The target is a flavodoxin-like domain-containing protein from Lactobacillaceae.

Target sequence: MAKVLIATYSRSGRTQGVAEELAQLIDADMYKIEVAPDTFDRDMYKTDEIATEQIKNNQYPKLVSEIPNVDQYDLILVGSPVWRGAPATPVHTFLEQIQNFPGKVASFYTDAGMADGYEDTFKEWAGKLNVLPAHEGSNDLAAWIKRLN

Starting minibinder: MTEEEVIRVLLEKAGVKADEEAVRRIFSRMSPEDQRKALRILREASDEELKERIKASGGKEVMVPLGEDHYTLLPLEPQ

Backbone model:
Amino acid sequence: MAKVLIATYSRSGRTQGVAEELAQLIDADMYKIEVAPDTFDRDMYKTDEIATEQIKNNQYPKLVSEIPNVDQYDLILVGSPVWRGAPATPVHTFLEQIQNFPGKVASFYTDAGMADGYEDTFKEWAGKLNVLPAHEGSNDLAAWIKRLN
Amino acid sequence: MTEEEVIRVLLEKAGVKADEEAVRRIFSRMSPEDQRKALRILREASDEELKERIKASGGKEVMVPLGEDHYTLLPLEPQ
């Protein structure tokens, strides 16, 4: 494994915390997947409605953070909370914008017991990307990274 | 058992029957901290607020927000 990017969407900091643990284990650049401040609501019920509508209409939010030139990386680790068994919707926009990346991607995610379907949906959203097995939570991160090599 | 208390709370406060097998499976994957937080949130919600949220879901589930991007969904038996 030569060069790694850790790209993370996190509002609460829970997923960002896992990203920071990964950065202690592997030399990686960090990128925050960010959307405009009014894209979602502090009320999780409203955020759920917004995200559901985005998916239904195939209209995913634009990123406000400039994606680095991915050609310099061999591996991109993509972090997300789990929203209804899927990644958060900004992750879809990120994956769309890196479709020409020839390297490998792997997702890590944080959830509250309802992650069924996450890995399949991530792979679907990843399209042509070369997807490696995902990882849930912060346990055994070193073993996961080792398996990705 | 925290999941058994959750099942009971939903029946008592909102008159809905949880999908017990699904809720037990969900809770088995949750951290103990998230389990306790979910129970606390359900206990502290007003009965009317809880009923309104269930109605908005079409009677299929109860969302329990655990943070700004962190939540669980508890499935219900068909009503």

Every structure and binding outcome here comes from computation rather than experiment.

## Mutant 1: M30L

Binder loop residue M30 rests against target A112. In silico, M30L lowers affinity relative to the starting design, which remains the incumbent, or best so far. Leucine still reaches A112, so the local contacts don't explain the drop.

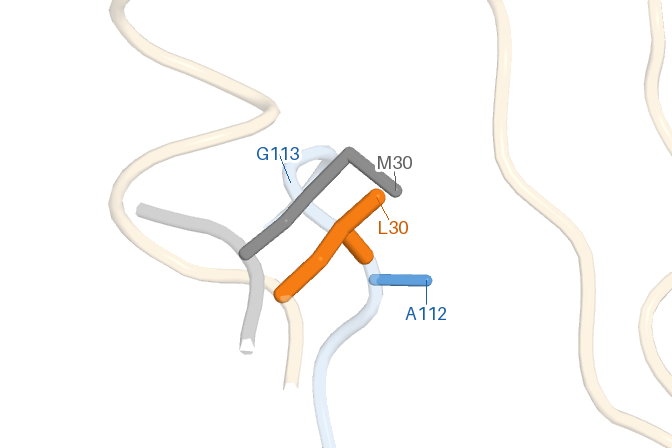
M30L beside target A112 and G113, with the old side chain gray, the new one orange and target residues blue. These views use one predicted model apiece and draw its polar contacts as dashes; the description keeps to bonds found in a majority of the models.

## Mutant 2: L73K

L73, on the binder's second strand, lies against target R84 and M114. With L73K, predicted affinity decreases. Lysine keeps the M114 contact and forms a salt bridge with target D48, but repulsion from the nearby, positively charged R84 may outweigh that gain.

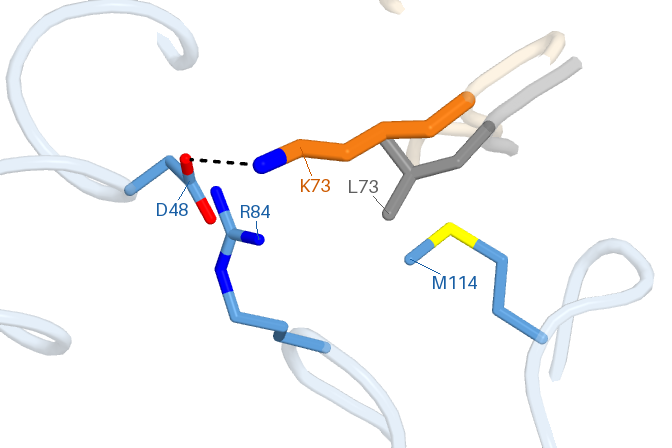
L73K with target D48, R84 and M114.

## Mutant 3: D47A

D47, in the binder's fourth helix, makes no lasting target contact. For this binder, D47A is predicted to help binding, and it is carried forward. Alanine doesn't engage the target either. Binder H70 trades contacts with target R14 and A112 for hydrogen bonds and packing with target T110, but the link to the mutation is unclear.

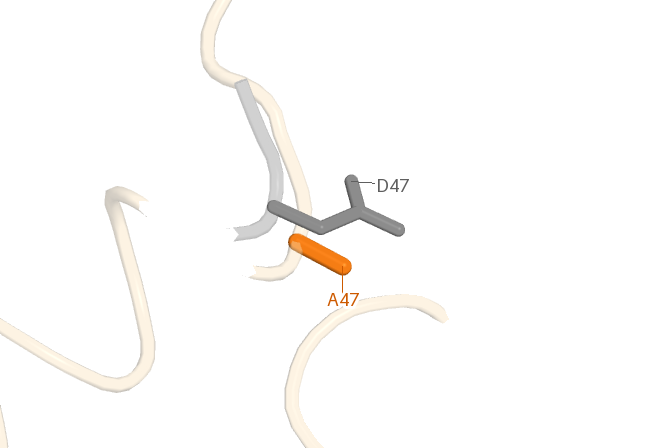
D47A, with no target residue close enough to draw.

## Mutant 4: R29K

In the incumbent, R29 of the second helix forms a salt bridge with target D116. The thing to know about R29K is that it leaves modelled binding about the same, so the incumbent stays. Lysine only grazes target G113 and D116, suggesting that the bridge contributes little.

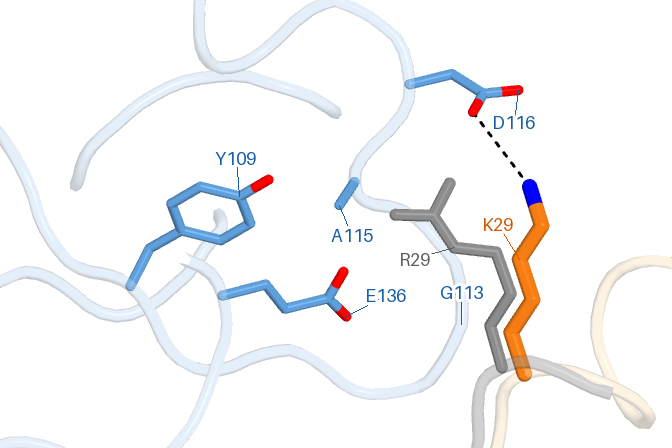
R29K with target Y109, G113, A115, D116 and E136.

## Mutant 5: S57E

S57, in the binder's fourth helix, has no steady partner on the target. Per the model, S57E probably enhances recognition, and this mutant becomes the incumbent. The longer, acidic side chain reaches target R84, forming a salt bridge that seems worth the cost of approaching target D48, another acid.

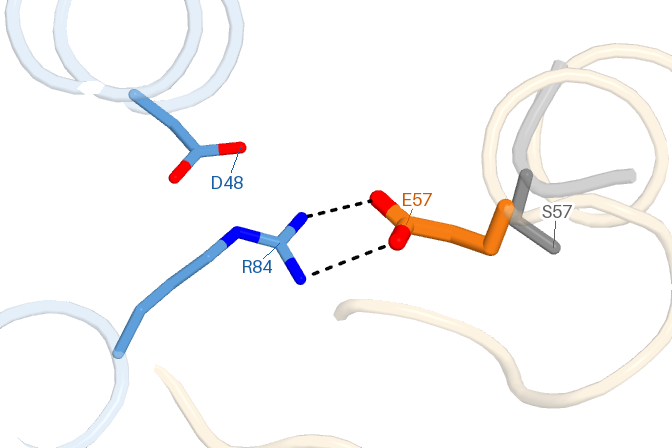
S57E with target D48 and R84.

## Mutant 6: I26T, D34E, R53A, E57K

Four helical binder residues change: I26 touches target G113 and M114, D34 pairs with target R14, R53 leans on target Y45, and E57 pairs with target R84. Built from the incumbent, this mutant is predicted to be much the weaker binder.

T26 loses M114, E34 keeps its bridge, A53 hardly reaches Y45, and K57 pairs with target D48 while facing R84's like charge. Lost packing and repulsion could both matter, but this mutant can't apportion the blame.

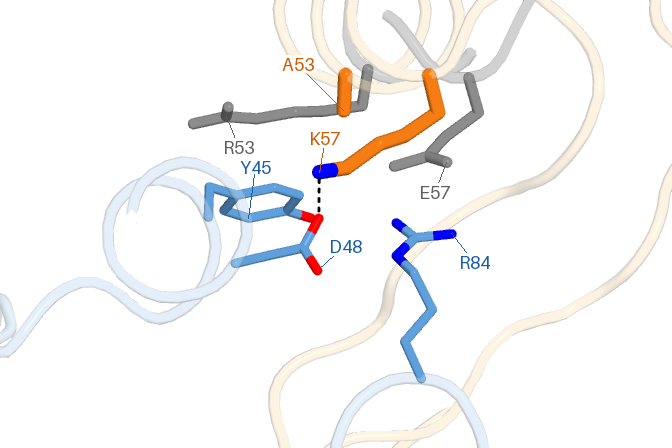
E57K and R53A with target Y45, D48 and R84.

## Mutant 7: E3K

E3 sits in the binder's first helix, off the interface. In silico, E3K has affinity on par with the incumbent and isn't kept. Lysine also finds no target partner, which likely explains why the charge reversal is tolerated.

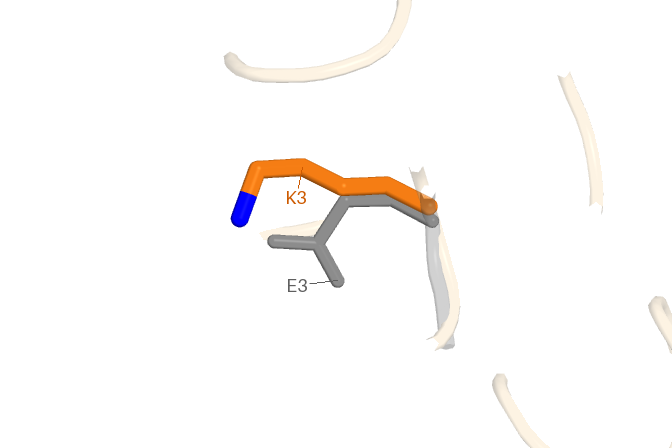
E3K, with no target residue within drawing range.

## Mutant 8: D69T

D69, in the loop between the binder's strands, nestles against target R11, S12 and P81. It hydrogen-bonds to the R11 and S12 backbone, forms a salt bridge with R11, and bonds to target W83 through its own backbone. With D69T, predicted affinity decreases sharply.

The model can't place this mutant reliably, so there are no new contacts to interpret. Neutral, branched threonine presumably can't replace a carboxylate as a partner for backbone NH groups.

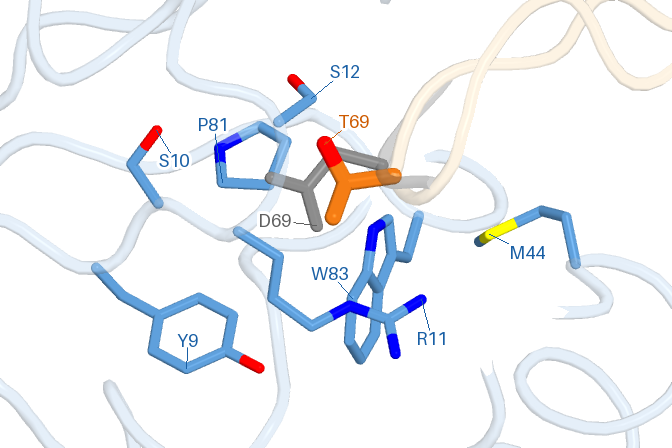
D69T overlaid on the incumbent's pose, near target R11, S12, P81 and W83.

## Mutant 9: V6Q, R8K, K51R, L73M

Binder V6 and R8 (first helix) and K51 (fourth helix) have no stable target contacts, while L73 touches target M114. For this binder, the combination is predicted to be binding-neutral, and the incumbent stands. M73 still meets M114, so another hydrophobic side chain appears acceptable here, although it isn't tested alone.

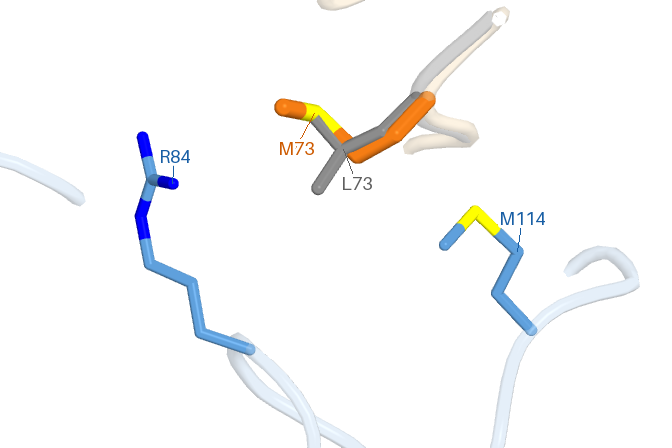
L73M with target R84 and M114.

## Mutant 10: I41V

I41, in the binder's third helix, makes no persistent target contact. The thing to know about I41V is that it strengthens the computed interaction, giving a new incumbent.

Valine stays off the target too. Elsewhere, binder P65 regains target M44 and binder D69 regains a hydrogen bond to target S12 and packing with target W83, while binder L73 loses target M114. Removing a methyl group may let the binder settle differently.

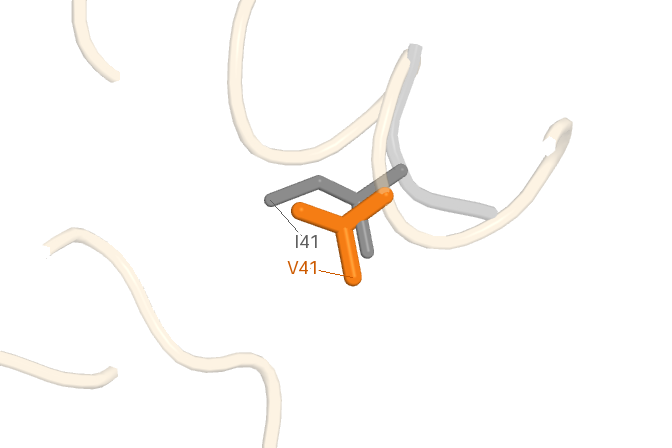
I41V, with no target residue near enough to show.

## Mutant 11: Y71P

Y71, on the binder's second strand, packs against target M44, W83 and R84, and hydrogen-bonds to target D48 and the R84 backbone. Per the model, Y71P probably impairs recognition, so the incumbent stays. Proline retains M44 and W83 but gives up the R84 packing and both hydrogen bonds, a plausible source of the loss.

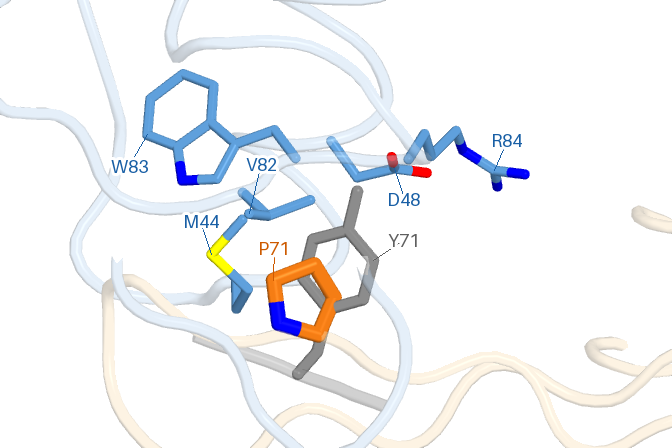
Y71P with target M44, D48, W83 and R84.

## Mutant 12: D34E

D34, in the binder's third helix, forms a salt bridge with target R14. Made from the incumbent, the D34E mutant is expected to bind far more weakly.

The bridge survives, but others change: binder E61 loses its bridge to target R84, and binder L66 its backbone hydrogen bond to R14. Perhaps accommodating the extra methylene shifts the binder. This mutation alone could account for mutant 6's result.

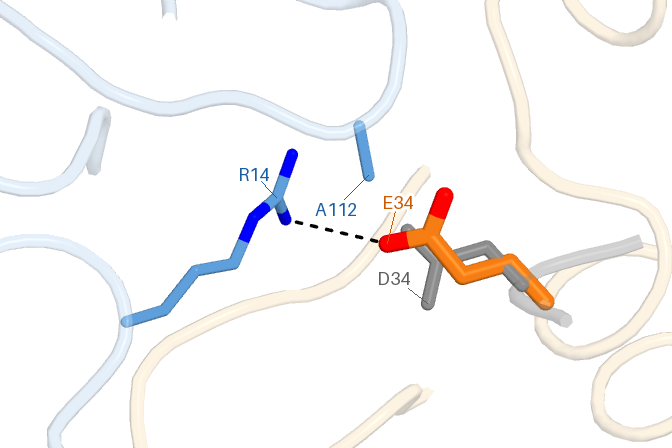
D34E with target R14 and A112.

## Mutant 13: E68D

Binder loop residue E68 pairs with target R42 and hydrogen-bonds through its backbone to target R11. In silico, affinity declines with E68D. The shorter acid loses both interactions and bonds to target S12, while neighbouring binder D69 loses a hydrogen bond and packing there. The two aspartates may be competing for that serine.

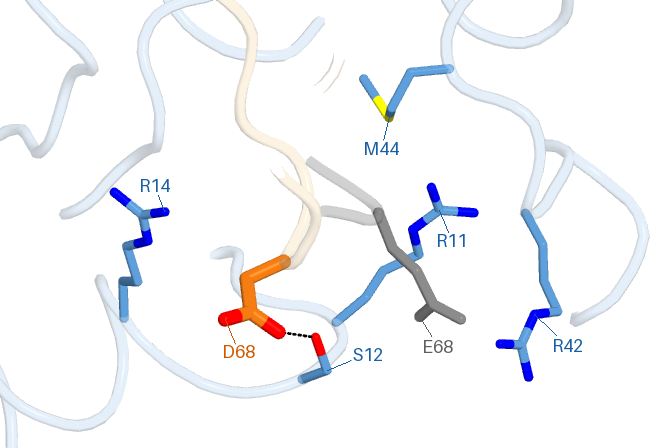
E68D with target R11, S12 and R42.

## Mutant 14: M30F, D34E, R53V, E57D

In the incumbent, M30 just brushes target A112 and G113, R53 contacts target Y45, and D34 and E57 pair with target R14 and R84, respectively. With all four mutations, predicted affinity falls steeply.

F30 packs against A112, V53 still meets Y45, and both salt bridges persist, so these contacts reveal little. D34E is the natural suspect given its effect alone, leaving the other three unjudged.

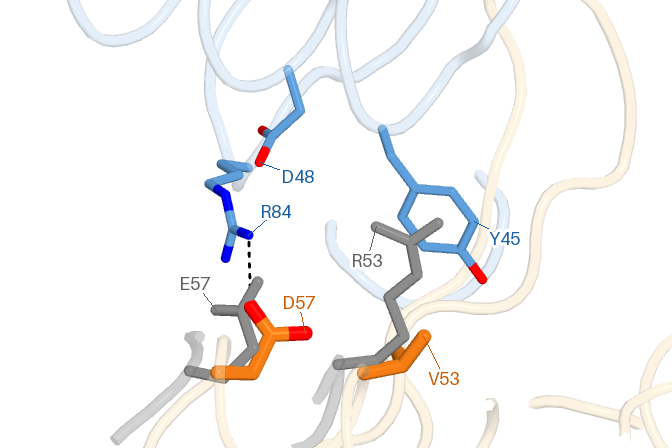
E57D and R53V with target Y45, D48 and R84.

## Mutant 15: R8K, D19N, G67D, Y71P

Binder R8 and loop residue D19 have no regular target partners. G67, on the first strand, skims target M44, and Y71 contacts target M44, D48, W83 and R84. For this binder, the set is predicted to help binding, and all four mutations are carried forward.

K8 and N19 remain off the interface, and P71 again keeps only M44 and W83. D67 adds packing and a hydrogen bond with target S12, plus a salt bridge with target R14. Those gains may offset proline's cost, but G67D is never tested alone.

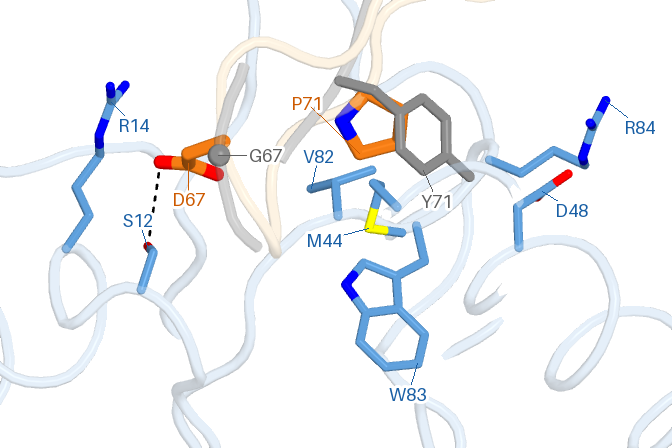
Y71P and G67D with target S12, R14, M44, W83 and R84.

## Mutant 16: D69T

Now alongside binder D67, D69 still hydrogen-bonds to target W83 and the backbone of target R11 and S12. The thing to know about D69T here is that it greatly weakens the predicted interaction.

Threonine touches target R11 and P81 and keeps its own backbone bond to W83, but the bonds to the R11 and S12 backbone vanish, as does D67's bond to S12. A nearby acid apparently can't substitute for D69.

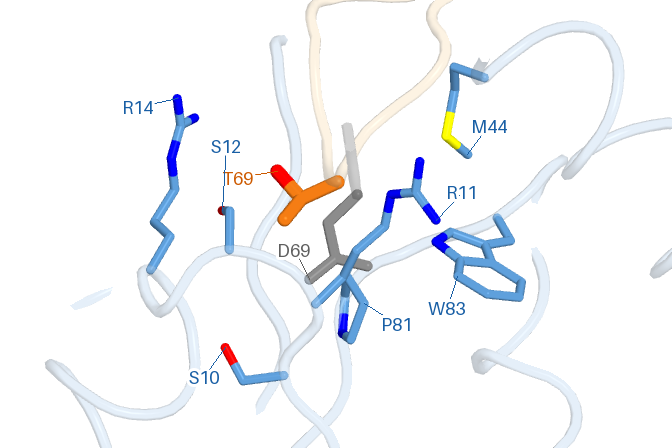
D69T with target R11, S12, R14, P81 and W83.

## The final design

Mutant 15 is the overall best, with far better predicted binding than the start. It carries R8K, D19N, I41V, D47A, S57E, G67D and Y71P.

Final sequence: MTEEEVIKVLLEKAGVKANEEAVRRIFSRMSPEDQRKALRVLREASAEELKERIKAEGGKEVMVPLDEDHPTLLPLEPQ

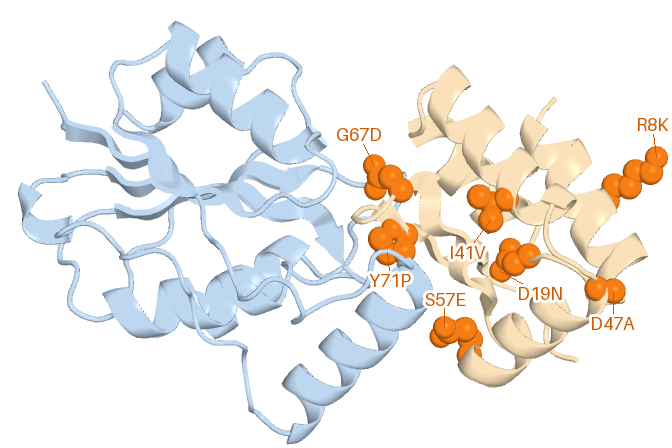
The final complex, with the target pale blue, the binder pale orange and side chains that differ from the start as orange spheres.

## What this target wants

The predictions favor precisely placed acids facing the target's R11, S12 and R14. The clearest cases are aspartates at binder positions 69 and 34, followed by glutamate at 68. Aspartate at 67 looks useful, though only tested in combination. Elsewhere, glutamate at 57 suits target R84.

In the modelled packing, binder M63, P65 and P71 cover target M44, Y45 and W83, H70 meets target T110, and M30, L66 and T72 meet target A112. Most of these positions go unvaried, but the predictions prefer methionine to leucine at 30 and a hydrophobic residue at 73, against target M114. They also favor V41 and A47, outside the interface.

The changes they discourage are D69T, D34E, E68D, lysine at 73 near target R84, and Y71P on its own. For this target, preserving an acid's charge appears insufficient, because its reach matters too.